# Tuning a minibinder against a Terriglobus acetyltransferase

The target is a GNAT family acetyltransferase from Terriglobus, possibly one domain of the full protein.

Target sequence: MIIRPVEDDDIVPMVKIRAVEWGDEAYWLNRITAYRDGRVSPQFGLPERALFVAVEDDSIVGFVAGNKTTRHNCQGELEWLNVAANKRGRGIADQLIARMGAWFVEQGAGRICVNAAVDNVAARRVYSRCGAEPMNDHWMIWADARRIAPPPSM

The starting binder has 87 residues: RSFKEVFKGDFIKFAEKLEKAIEEAKSPEDLLKSLYEVQDQSPQDFVDFIYMQYGEELEALKTSGLEEQKKILRDILKGLRKFFLGQ

Co-folded model of the target and the binder:
């Protein structure tokens, strides 16, 4: 499995993964393309952004997106994290988060936030095992991007 | 599931909180603060959708008086109700 920056041909596979849980392929094609092209930003989002894909056997199996921000006195924001349903439970999300963390460090972004409501237990569990802590009922935070890491492998 | 179906519940909660904030606001600064708090309690993708549709109107709030802010926000809510609820 390889984690690398997004390429044009990856967008449609990413959209298919995202839309399973989060809505229409047509909506997400427009939204993800606009985000990547810098035409739209999340609220408080700054222009600097990155998207990474996880590739296994020439197939996109997950992706992560994030941008610099001013939200919550943070400098980075993890935007989207998705893993294909049949590839979950294999640490792919953790590796994607670690790659995004390295990018935030490269950008000088220390404090990183992510939107995950308390009732989204699965998302909070993933972020928490990678070192994020609750900020409130809707947000989690990494106080230091250098500490974004999956748990030790054994 | 469609985007509308995924976020319909979030829209309902957002609308209830924002309508209360509109009724209770005593200054333009109060209403902006309340709007940002309501947004912060909502899923990011839902808030981003609103900004994709109504970004210019939302920016205008920063330089508007209280009554104009209320009108703008009520008009946005009307459009969102039509989109999410068919009303």
């Amino acid at each position: 499995m390889i984690i690398r920056p997004v390429e044009d041909d990856d967008i449609v596979p990413m959209v298919k993964i995202r839309a399973v849980e989060w809505g229409d392929e047509a909506y997400w094609l427009n939204r993800i393309t606009a985000y990547r092209d810098g035409r739209v930003s999340p609220q408080f989002g700054l222009p600097e952004r990155a998207l990474f894909v996880a590739v296994e056997d020439d197939s996109i199996v997950g992706f992560v997106a994030g941008n610099k921000t001013t939200r919550h006195n943070c400098q980075g924001e993890l935007e989207w994290l998705n893993v294909a349903a049949n590839k979950r439970g294999r640490g792919i999300a953790d590796q994607l988060i670690a790659r995004m963390g390295a990018w935030f460090v490269e950008q000088g972004a220390g404090r990183i936030c992510v939107n995950a409501a308390v009732d989204n237990v699965a998302a909070r569990r993933v972020y928490s095992r990678c070192g994020a802590e609750p900020m409130n009922d809707h947000w989690m935070i990494w106080a230091d991007a250098r500490r974004i890491a999956p748990p030790p492998s054994m | 599931r469609s985007f509308k179906e995924v976020f319909k519940g979030d829209f309902i909660k957002f609308a209830e909180k924002l309508e209360k904030a509109i009724e209770e606001a005593k200054s333009p600064e109060d209403l902006l603060k309340s709007l940002y708090e309501v947004q912060d309690q909502s899923p990011q993708d839902f808030v981003d959708f609103i900004y994709m549709q109504y970004g210019e109107e939302l920016e205008a709030l920063k330089t508007s008086g209280l009554e104009e802010q209320k009108k703008i926000l009520r008009d946005i809510l009307k459009g969102l109700r039509k989109f999410f609820l068919g009303q």

Every structure and outcome here is computed, and no binding has been measured.

In the starting model, the binder's first helix lays F3 against target Y27, and V6 and F7 against target W22. On its second helix, Q39, D40 and Q41 hydrogen-bond to target Q43, H72, W139 and H138. Its third helix presents Q44 to target E77, E79 and N115, pairs D45 and D48 with target R18 and R31, and rests F49, Y51 and M52 on target Y27, Q43 and R31.

Substitutions are always in the binder. Each mutant is built on the current lead, initially the starting design, and compared with it.

## 1. R1K, D45Y, Y51L

As far as predicted binding goes, R1K with D45Y and Y51L is strongly detrimental. No reliable complex emerges. In the lead, D45 forms a salt bridge with target R18 and a hydrogen bond with W80, while Y51 hydrogen-bonds to target Q43. A bulky, neutral tyrosine cannot replace the acid's charge, and leucine has no hydroxyl. Either loss plausibly matters more than changing the loosely engaged R1.

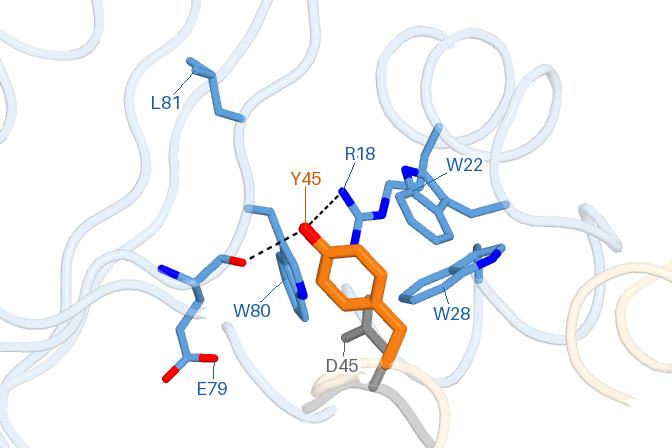
D45Y beside target R18, W28 and W80, with the old side chain gray, the new one orange and target residues blue. The close-ups each come from a single predicted structure, whose polar contacts are dashed; the text follows the consensus of the predictions, so the two can differ.

## 2. F3K, D48Q

With F3K and D48Q, predicted binding weakens sharply, and the binder's placement becomes uncertain. Lysine replaces a ring that lies against target Y27, while glutamine removes the charge that pairs with target R31. Lost aromatic packing and a lysine near an arginine-bearing surface could both hurt, but the two substitutions cannot be separated here.

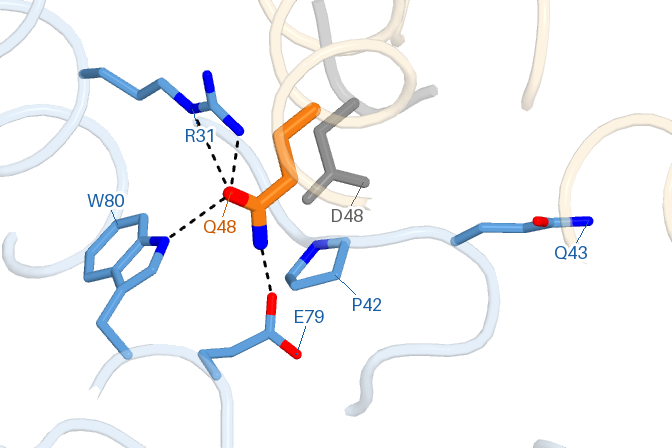
D48Q with target R31, P42, Q43 and E79.

## 3. V6A, D40P, Q44E

Against the target, the V6A, D40P, Q44E form is predicted to perform far worse than the current lead. It has no trustworthy docking, so explanations rest on the old contacts. Alanine offers target W22 less surface. Proline lacks both the carboxylate and the backbone NH of D40, which bonds to target H72 and W139. Glutamate at 44 would face the target's own acids, E77 and E79.

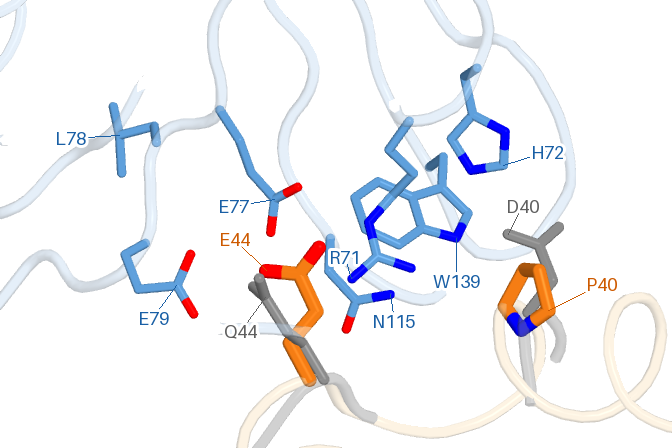
Q44E and D40P, laid onto the earlier design's pose, near target H72, E77, E79 and W139.

## 4. D40G, Q44A

For modelled binding, D40G with Q44A is highly detrimental, again leaving no dependable complex. Neither replacement can make side-chain hydrogen bonds, as D40 does near target H72 and W139 and Q44 does with target E77 and E79. Glycine may also loosen the second helix. The same two positions change in mutant 3, so either remains a suspect.

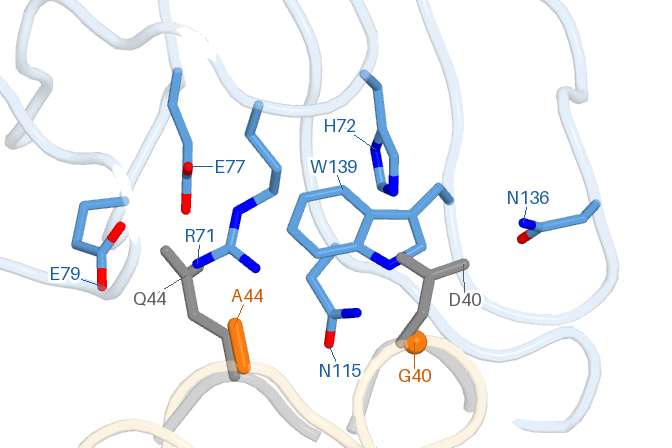
Q44A and D40G with target H72, E77, E79, N115 and W139.

## 5. Q44S, D48A

With Q44S and D48A, predicted binding improves. Serine gives up the bonds to target E77 and E79 but keeps the backbone hydrogen bond and packing at target N115. Alanine only grazes target R31, losing the salt bridge but also removing an acid from beside target E79. A smaller residue at 44 or reduced repulsion might explain the gain. This mutant becomes the current lead.

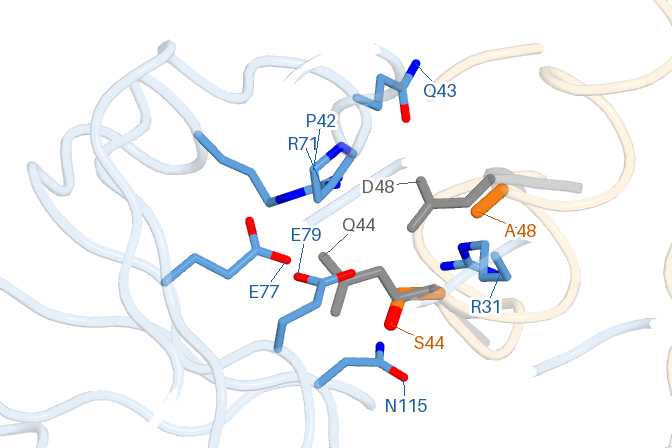
Q44S and D48A with target R31, E77, E79 and N115.

## 6. R1D, Q39R, D45N

The R1D, Q39R, D45N form is expected to perform far worse than the current lead, and it cannot be placed with confidence. In the lead, D45 bridges to both target R18 and R31. Asparagine keeps its shape without its charge, hinting, like mutant 1, that the acid matters. However, Q39R also alters a hydrogen-bond partner of target Q43, and R1D reverses a charge near target E21 and D24.

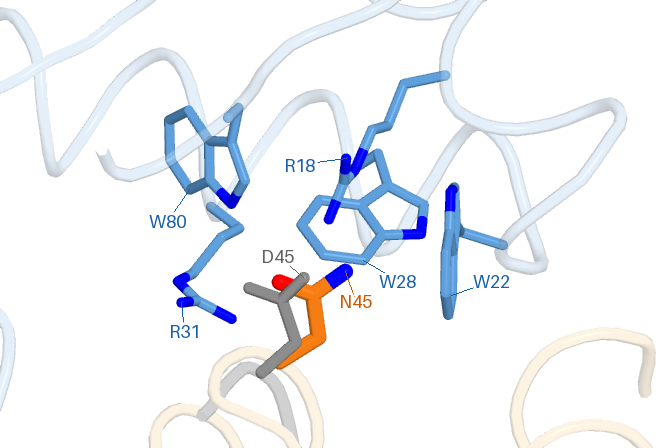
D45N, laid onto the earlier design's pose, beside target R18, R31 and W80.

## 7. Q39S, P43N, M52F

In terms of computed binding, Q39S with P43N and M52F is beneficial. S39 loses the hydrogen bond to target Q43, N43 brushes target W22 and N115, and F52 keeps contact with target V40 but not R31. Nearby, D40 settles against target H72 and the S42 backbone bonds to target N115, although Q41 stops packing on target H138. Removing proline may let the loop adjust. All three substitutions carry forward.

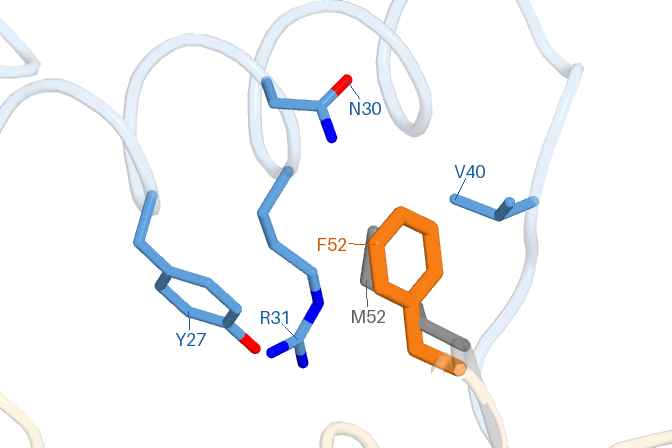
M52F among target Y27, N30, R31 and V40.

## 8. F3V, V6I, Y51E

With F3V, V6I and Y51E, modelled binding weakens. V3 still meets target Y27 and I6 still meets target W22. E51, however, only skims target Q43, where tyrosine supplies both packing and a hydrogen bond, and D45 loses its bridge to target R31. The missing tyrosine is a likely cause, though the smaller residue at 3 may contribute. The lead stands.

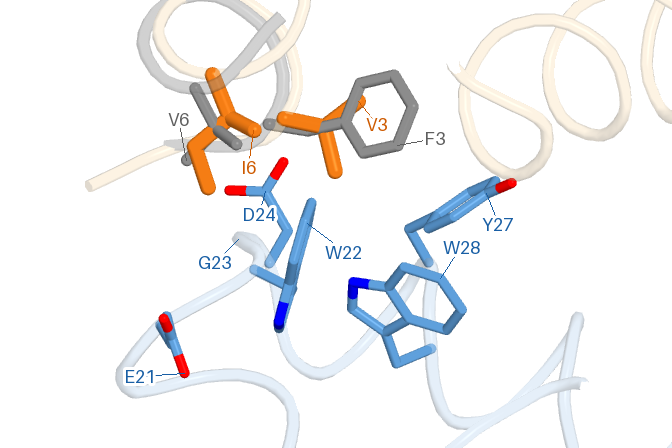
F3V and V6I with target W22, G23, D24 and Y27.

## 9. S2Y, N43E, A48G

Against the target, the S2Y, N43E, A48G form is predicted to perform worse than the current lead. All three positions make only glancing contact before and after, and packing even increases elsewhere, at target Y27, W28 and H138. The contacts do not explain the decline. Glycine destabilizing the third helix is one possibility.

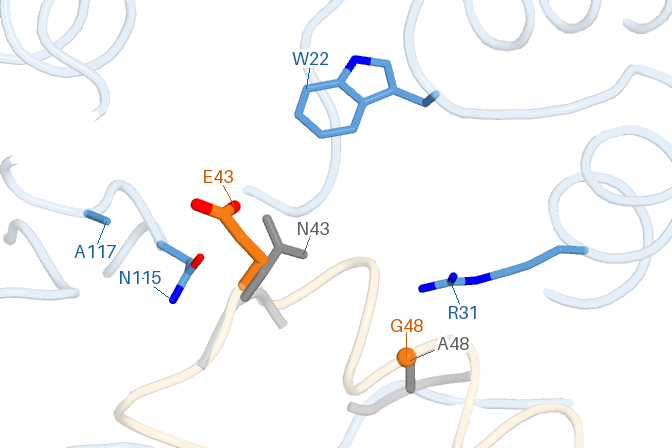
N43E and A48G with target W22, R31, N115 and A117.

## 10. F7E, N43Q

As far as predicted binding goes, F7E with N43Q is severely detrimental, and no credible binding mode remains. N43Q modestly lengthens a residue that hardly reaches the target. F7E puts a charge where a hydrophobic ring covers target W22, making it the likelier cause.

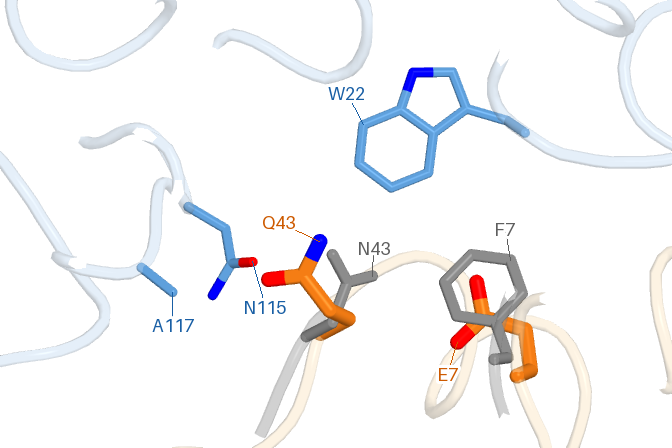
N43Q and F7E with target W22, N115 and A117.

## 11. A48D

With A48D alone, predicted binding improves. The restored aspartate regains its salt bridge to target R31, its packing on P42 and its hydrogen bond to the Q43 backbone. These apparently outweigh its closeness to target E79. The result also suggests that Q44S drives the gain in mutant 5, although the surrounding sequence now differs. D48 joins the current lead.

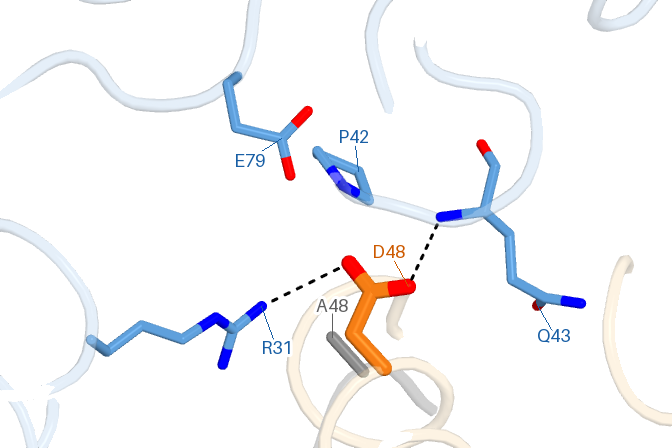
A48D with target R31, P42, Q43 and E79.

## 12. F52M

The F52M form is computed to perform about on a par with the current lead. Both side chains rest on target V40, and methionine also reaches target R31. Either large hydrophobic residue seems to suit this spot, which points toward Q39S or P43N as the source of the gain in mutant 7. F52 stays.

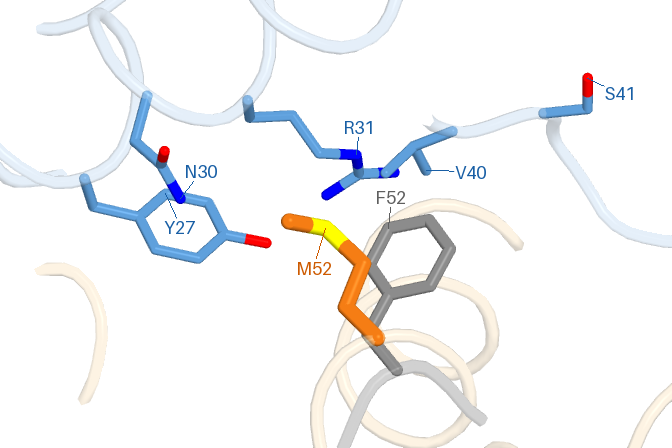
F52M with target Y27, R31 and V40.

## 13. L35F, Q41S, S42T

For expected binding, L35F with Q41S and S42T is beneficial. F35 comes just within reach of target Q43. S41 packs against target H138 in place of a backbone bond, and T42 loses the backbone bond to target N115. Elsewhere, S39 bonds to target Q43, F3 meets target W28 and F52 meets target Y27. D48 moves away from target E79, giving up its bond to the Q43 backbone. A small overall reseating may explain the gain, and this mutant becomes the current lead.

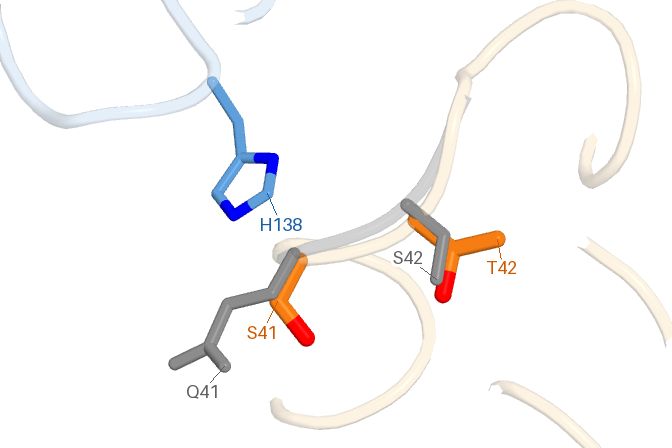
Q41S and S42T beside target H138.

## 14. F3M, D40E, S44W

With F3M, D40E and S44W, predicted binding weakens greatly. On paper, contacts are plentiful: E40 adds a salt bridge to target R71, and W44 spreads across target P42, Q43 and R71 and bonds to E79. Yet the side-chain bonds from 40 to target W139 and from 44 to target N115 disappear, M3 misses target W28, and V47 leaves target Q43. The larger side chains at 40 and 44 may wedge the surfaces apart.

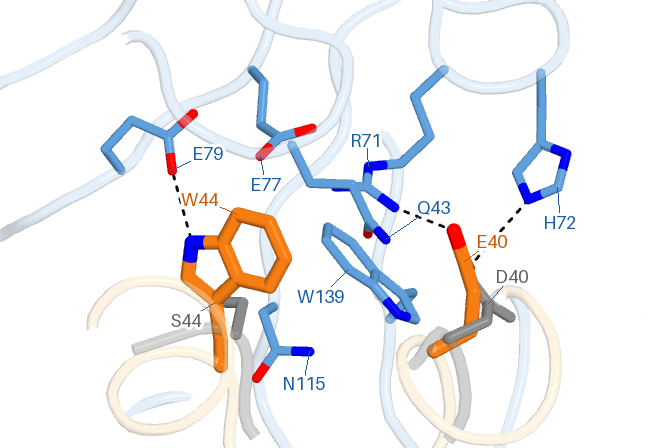
S44W and D40E among target Q43, R71, H72, E79, N115 and W139.

## 15. S2N, S39F, T42R

Against the target, the S2N, S39F, T42R form is modelled as far worse than the current lead. N2 and R42 remain peripheral, while F39 trades the hydrogen bond to target Q43 for packing. D40 loses its bond to target H72 and its backbone bond to W139, Y36 leaves target F44, and D45 and D48 approach target E79. Added bulk on either side of D40 plausibly displaces the second helix.

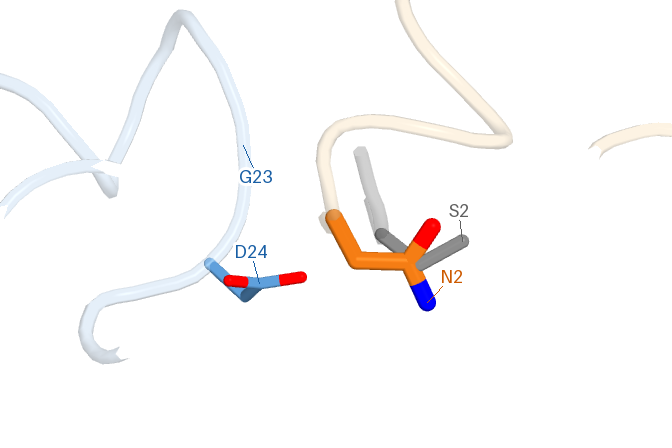
S2N beside target G23 and D24.

## 16. F35L, V47S

As far as predicted binding goes, F35L with V47S is detrimental. Neither replacement keeps steady contact with the target, whereas V47 packs against target Q43 and F35 brushes it. S39 also loses its bond to that glutamine, and S41 leaves target H138. New contacts from D40 to target R71 and from T42 to target N115 do not compensate, suggesting that enclosing target Q43 is valuable. The lead is kept.

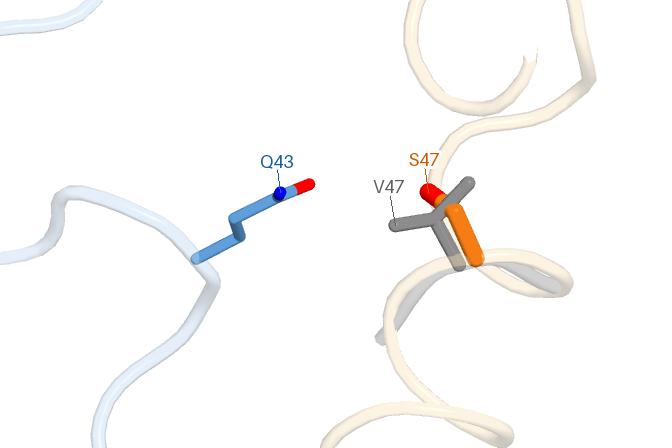
V47S beside target Q43.

## The final design

Mutant 13 is the best overall, with a confidently modelled interface and far better predicted binding than the start. It carries L35F, Q39S, Q41S, S42T, P43N, Q44S and M52F, with D48 restored.

Final sequence: RSFKEVFKGDFIKFAEKLEKAIEEAKSPEDLLKSFYEVSDSTNSDFVDFIYFQYGEELEALKTSGLEEQKKILRDILKGLRKFFLGQ

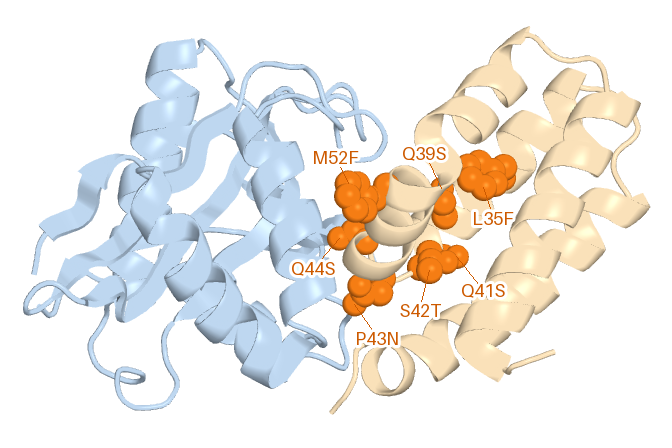
The final complex, with the target pale blue, the binder pale orange and side chains that differ from the start as orange spheres.

## What this target wants

The predictions favor aspartates at binder positions 45 and 48, facing target R18 and R31, and at 40, bonding to target H72 and W139. Only D48 has support from a single substitution. They also favor hydrophobic cover for target W22, Y27 and W28, supplied by binder F3, V6, F7 and F49, with phenylalanine or methionine at 52 against target V40.

Small polar residues appear to fit the middle: serine at binder 39, 41 and 44, facing target Q43, H138 and N115. Binder V47 and Y51 complete the enclosure of target Q43.

Inferring from combined substitutions, the predictions disfavor charges at 3 and 7, neutralizing D45, replacing D40 or Y51, shrinking V47, and very bulky side chains at 39 or 44, even when these add contacts.